Student: The target is the head-to-tail stopper from Hiyaavirus, and the binder is an 81-residue minibinder.

Target sequence: MKQIPGFMMRHKIFVEPFIGTNAAGEVYGLKAEVKCHFIEKRQMVRNAQGEEVTSNSSYITTPDHRPKENSRVLTPTGGTAKVVAVEYNSWPGMDVPANTAVYLD

Starting design: SEEEERLLAYLRERLMRGEIEKANARIVRYMRKHGLSQEDIDWVKRVLGFFAALGFDSEEEKREYTEELVGVFERLLRAGQ

Predicted structure:
Amino acid sequence: MKQIPGFMMRHKIFVEPFIGTNAAGEVYGLKAEVKCHFIEKRQMVRNAQGEEVTSNSSYITTPDHRPKENSRVLTPTGGTAKVVAVEYNSWPGMDVPANTAVYLD
Amino acid sequence: SEEEERLLAYLRERLMRGEIEKANARIVRYMRKHGLSQEDIDWVKRVLGFFAALGFDSEEEKREYTEELVGVFERLLRAGQ
């Protein structure tokens, strides 16, 4: 399957997948680089529990990227943020996956 | 060809206006008419869907992305014919 053209995913982030919590705290998996389109925009979004949460930044990437909420992200601006919501979008009228949008606190 | 150039001009105009559905319909019709594969047609739809989700900081950035996308489609159409 052909890839989305690289010029539309010019940014790089690093994602540490959330695995769970133990007595020492939150546990994360191996850091992985993700090519994406990164956006700094404040938005209200709904998380997996249906709660409205505030997002200050987000990124859009290929639909196979499926991070869990609470995953840790190193942003292009040098900060660290937490995944608060994930959307798996299809473009209306085409019935195909278009992208994954990931919202960060 | 003249038909191809008219298509590319149409796409450029519609993409700058954010009229992604019109752009999609026109290029898919062209590709079917000219016998391009369903795999390529599906890819064009995915790329247009992704493009529609992008945000731009300026009209200049939008134009840059639009011109790059039109170029990608031009190369696809020529390789598939």

How does this design sit on the target?

Tutor: Every structure here is predicted, and every binding outcome is computed from the modelled interface rather than measured. Binder helix 3 lies along the target's N-terminal stretch, with D40, W43, R46 and V47 facing the segment from target M1 to P5. Binder F50 nestles among target I4, M8, M9, I60, T61 and N99, and the following loop meets target M8 and H37. Helix 2 touches target W91, while helix 4 covers target F7 and R10. This design is our template, and any mutant that ranks better replaces it.

Student: What does L76H in helix 4 do?

Tutor: It ranks about the same. Leucine only grazes target K2, whereas histidine rests against it and forms a hydrogen bond. The added contact brings no clear advantage, so the template keeps L76.

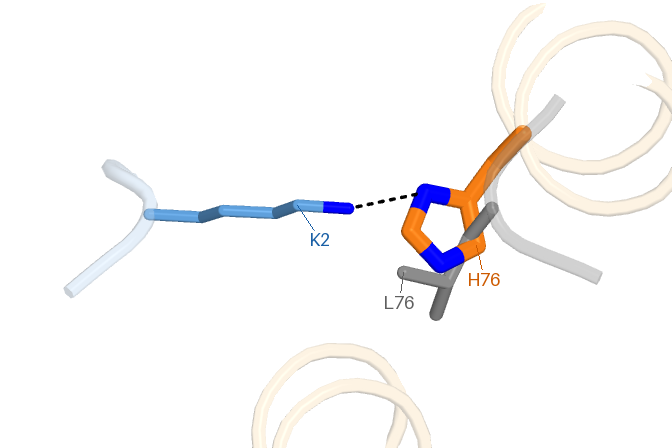
L76H beside target K2, with the old side chain in gray, the new one in orange and the target in blue. Each close-up shows one of several predicted models, with close polar atoms joined by dashes; some don't hold up in repeat predictions, and the text doesn't count them.

Student: And W43S, in helix 3?

Tutor: That mutant ranks far worse. The tryptophan lies against target K2 and P5 and hydrogen-bonds to the backbone of target Q3. With serine, the binder cannot be placed reliably, probably because such a small side chain cannot replace the ring's broad surface.

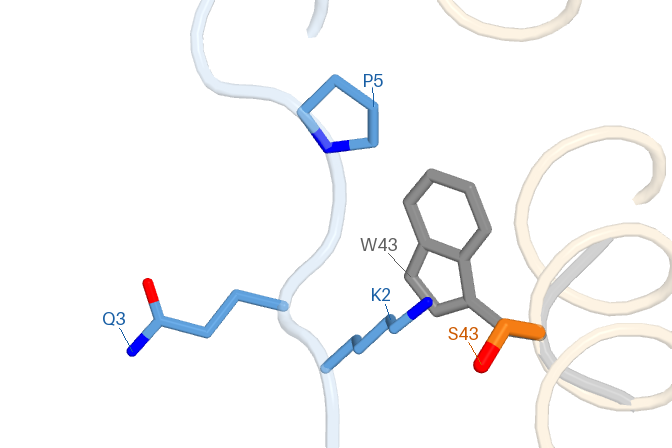
W43S laid onto the template's pose, with target K2, Q3 and P5.

Student: How does I20L in helix 2 fare?

Tutor: Predicted binding is essentially unchanged. Isoleucine touches target W91, while leucine makes no consistent contact. Elsewhere, binder V47 gains contact with target M8 and binder E68 forms a salt bridge with target R10, which may offset the loss. I20 stays.

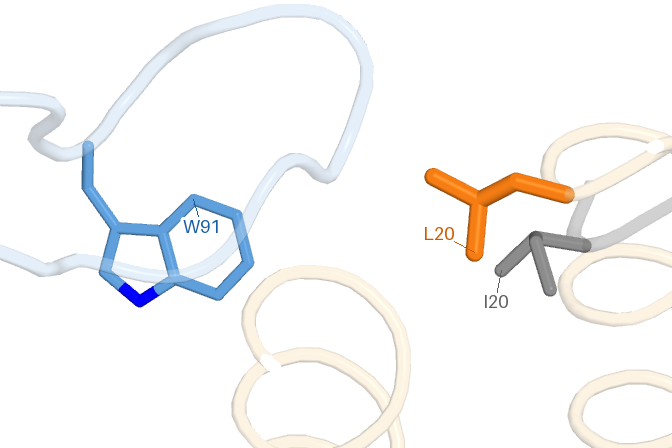
I20L with target W91.

Student: What about W43Q?

Tutor: It is predicted to impair binding. The binder adopts a different pose, in which glutamine hydrogen-bonds to the backbone of target P92 and touches target M94, instead of meeting K2, Q3 and P5. Glutamine can donate a hydrogen bond as tryptophan does, so this and the serine result suggest that the large aromatic ring matters.

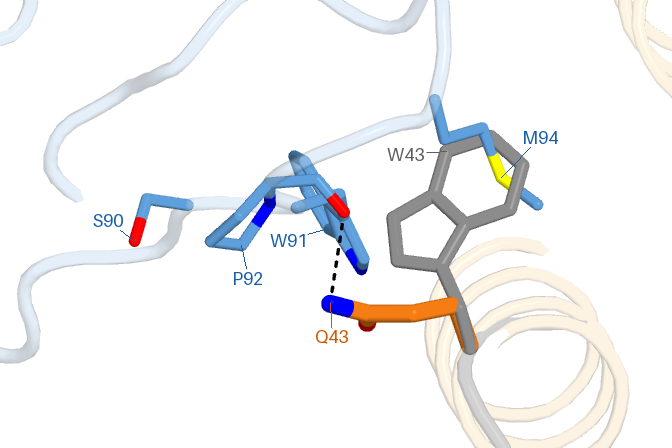
W43Q with the old binder laid onto the new pose, showing target S90, W91, P92 and M94.

Student: What happens with N24E in helix 2?

Tutor: It ranks better. Asparagine only brushes target W91 and M94, but glutamate forms a hydrogen bond to W91. Its extra length plausibly brings an acceptor within reach of the indole NH. Although binder K45 loses contact with target M94, N24E is carried forward in the template.

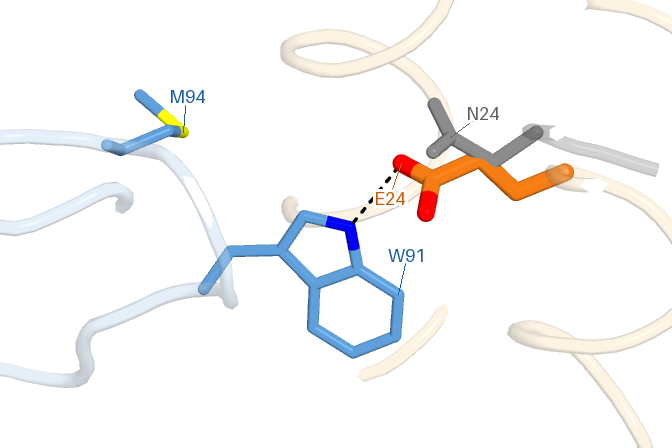
N24E with target W91 and M94.

Student: How does R46Y in helix 3 compare with that template?

Tutor: It ranks about level. Arginine now touches target M94, and tyrosine extends this to target M1, I4 and A98. Binder W43 also picks up target M1, and the backbone of binder G49 hydrogen-bonds to target N99. The contacts do not explain why this fuller interface brings no benefit, and the edit is not kept.

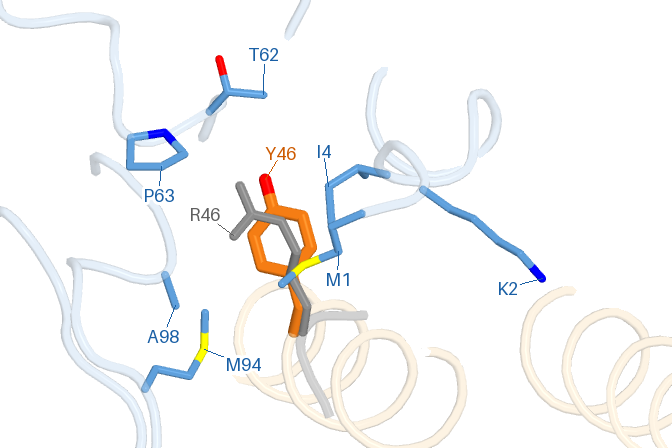
R46Y with target M1, K2, I4, T62, P63, M94 and A98.

Student: And R46W?

Tutor: Predicted binding is stronger. Where arginine meets only target M94, tryptophan fits against target Q3, I4, M94 and A98 and hydrogen-bonds to the A98 backbone. Since tyrosine gives no gain, an aromatic ring alone seems insufficient. The larger indole and the placement of its NH may suit this mostly nonpolar site. The template now carries N24E and R46W.

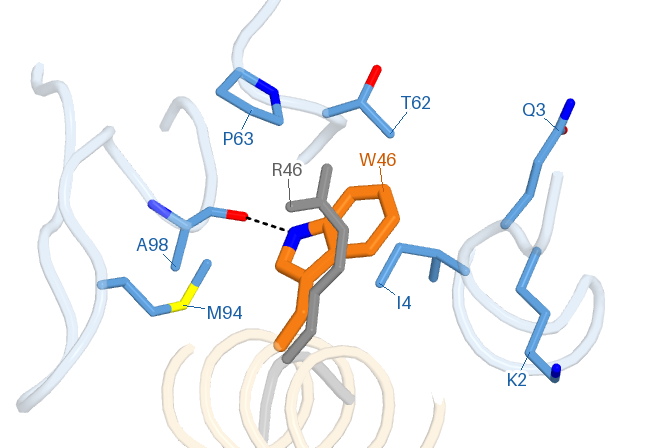
R46W with target K2, Q3, I4, T62, P63, M94 and A98.

Student: What comes of combining W46R and F51Y in helix 3?

Tutor: The pair ranks worse. Restoring arginine leaves position 46 touching only target M94, while tyrosine at 51 meets target M8 as phenylalanine does. New contacts from binder L54 to target I60 and binder V72 to target F7 do not compensate. Losing the tryptophan is a likely cause, given the previous mutant, but F51Y may contribute.

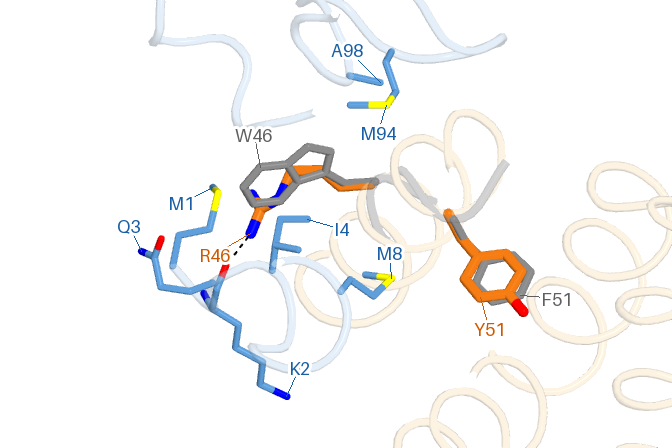
W46R and F51Y with target M1, K2, Q3, I4, M8, M94 and A98.

Student: What does D40E do in the same helix?

Tutor: It is predicted to impair binding severely. Aspartate forms a salt bridge with target K2, and the glutamate mutant has no dependable pose. The charge is the same, so the added length and flexibility may be the problem, though an uncertain structure cannot confirm that.

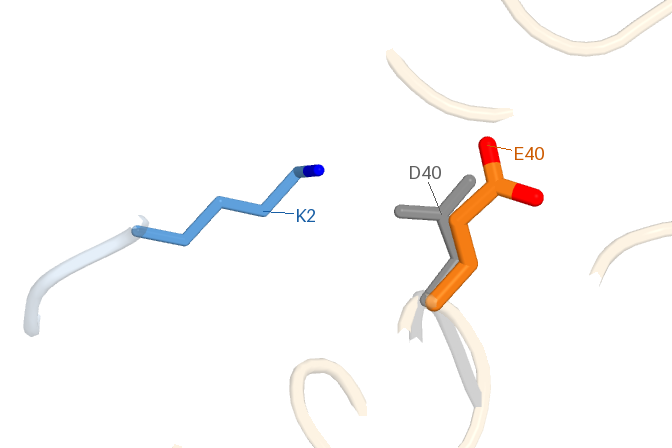
D40E laid onto the template's pose, with target K2.

Student: And E68D, in helix 4?

Tutor: Predicted binding is much weaker. Glutamate lies against target F7, presumably through the carbon portion of its side chain. With aspartate, the binder's placement becomes uncertain. Aspartate is shorter and less favorable in helices, and either property could matter.

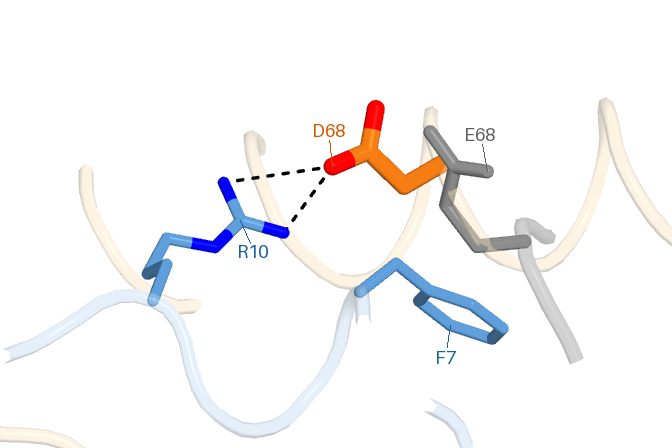
E68D with target F7 and R10.

Student: How does L54A, in the loop after helix 3, turn out?

Tutor: It ranks far worse. Leucine sits against target M8 and H37, and no trustworthy arrangement emerges with alanine. A methyl group probably cannot fill the space that leucine occupies at this part of the interface.

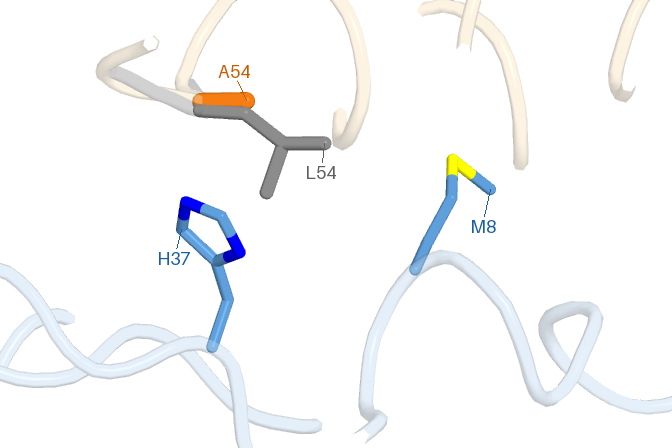
L54A laid onto the template's pose, with target M8 and H37.

Student: What about V47I in helix 3?

Tutor: This edit is predicted to impair binding greatly. Both valine and isoleucine touch target P5 and M8, so the contacts do not account for the drop. One possibility is that the site is too snug for an extra carbon.

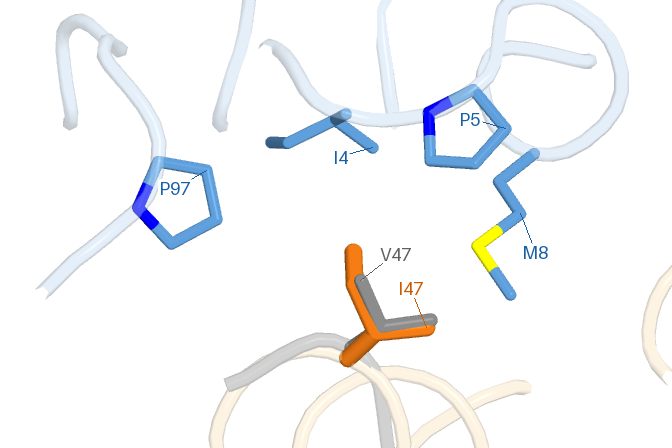
V47I with the old binder laid onto the new pose, showing target I4, P5, M8 and P97.

Student: How do G49M in helix 3 and E68H in helix 4 fare together?

Tutor: The mutant ranks far worse. In the template, glycine makes glancing contact with target W91 and N99, and glutamate leans on target F7. The mutant's pose is unreliable. Methionine might crowd the interface, or histidine might disturb the F7 contact, but their effects cannot be separated.

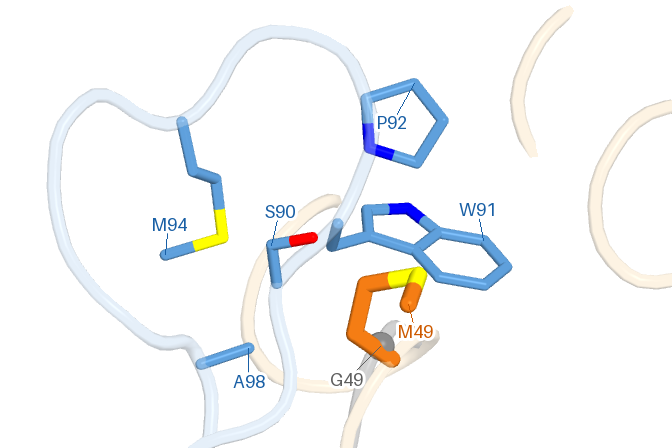
G49M laid onto the template's pose, with target S90, W91, P92, M94 and A98.

Student: And E21R in helix 2, paired with D57K in the loop?

Tutor: Together they are predicted to improve binding. Glutamate at 21 touches target W91, while arginine reaches both W91 and P92, and its flat, charged end is generally well suited to aromatic rings. Position 57 has no lasting target contact before or after, and binder V72 gains contact with target F7. Both edits also make the binder more positive, so neither can take sole credit. Both join the template.

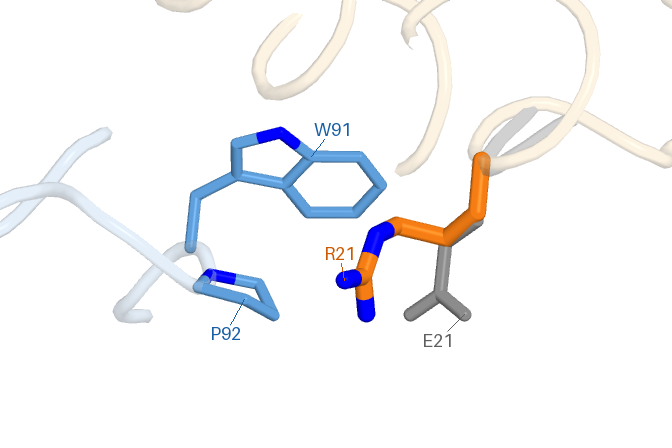
E21R with target W91 and P92.

Student: What does V47Y do to this template?

Tutor: Predicted binding is far weaker. Valine tucks against target P5 and M8, whereas the tyrosine mutant cannot be positioned with confidence. Taken with isoleucine, this suggests there is little room for anything larger than valine.

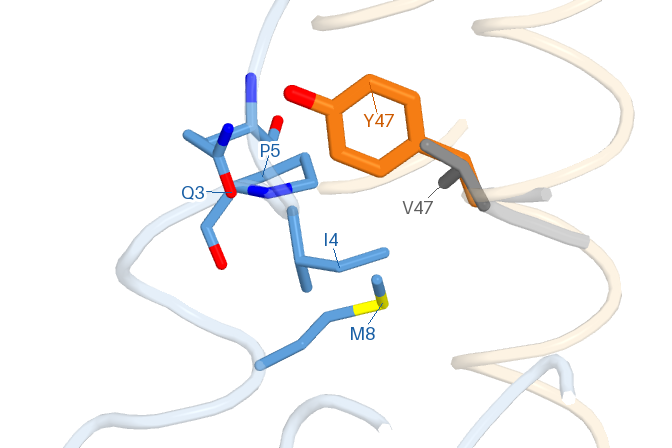
V47Y laid onto the template's pose, with target Q3, I4, P5 and M8.

Student: How about E39S in helix 3?

Tutor: It ranks much worse. Glutamate hydrogen-bonds to the backbone of target M1, but serine bonds to target D95 in a shifted pose. Binder D42, W43 and W46 gain contacts with target M94, P97 and W91, respectively. Meanwhile binder I20 loses target W91, and binder R21 loses target W91 and P92. The longer, acidic side chain may help hold the binder in register at the target's N-terminus.

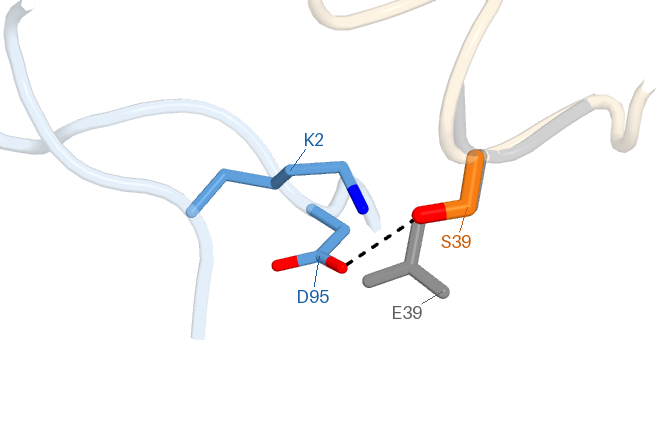
E39S with the old binder laid onto the new pose, showing target K2 and D95.

Student: What happens with L69R in helix 4?

Tutor: It is predicted to impair binding sharply. Leucine presses against target F7, and with arginine no convincing pose is found. Putting a charge into this hydrophobic contact is probably costly.

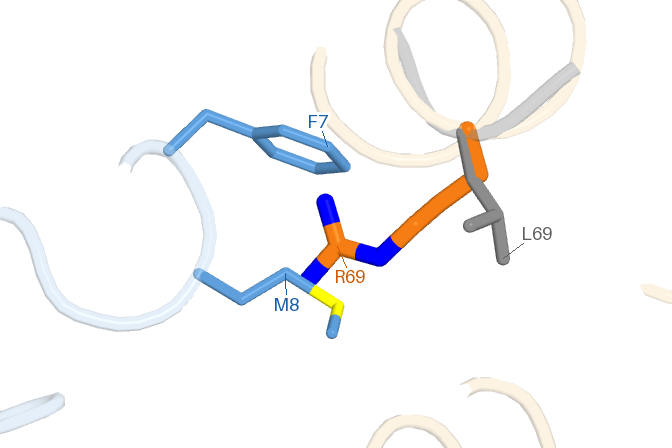
L69R laid onto the template's pose, with target F7 and M8.

Student: Which design is best overall?

Tutor: It is the template carrying E21R, N24E, R46W and D57K. It ranks far better than the starting design, and its interface is predicted with confidence.

Final design: SEEEERLLAYLRERLMRGEIRKAEARIVRYMRKHGLSQEDIDWVKWVLGFFAALGFKSEEEKREYTEELVGVFERLLRAGQ

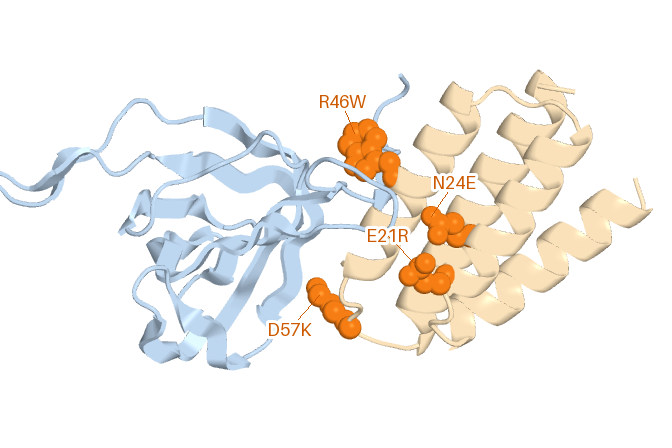
The whole final complex, with the target in pale blue, the binder in pale orange and the side chains that differ from the start as orange spheres.

Student: So what does this target want from a binder?

Tutor: The predictions favor a closely fitted hydrophobic face along the target's N-terminal stretch. On the binder, that means tryptophans at 43 and 46, each combining a broad ring with hydrogen bonding to the target backbone, and a compact valine at 47. Leucine suits position 54, against target M8, H37 and I60, and position 69, against target F7. Binder F50 and Y65 also make extensive contacts, though no mutant tests them.

Around that face, the predictions favor acidic residues of particular lengths: binder E24 for target W91, E39 for the target M1 backbone, D40 for target K2 and E68 beside target F7. Binder R21 and K57 are favored as a pair.

They argue against smaller polar residues at binder positions 39 and 43, extra bulk at 47, trimming 54 to alanine and placing arginine at 69. Even conservative swaps at 40, 47 and 68 rank far worse, while added contacts alone, as with L76H and R46Y, do not ensure stronger predicted binding.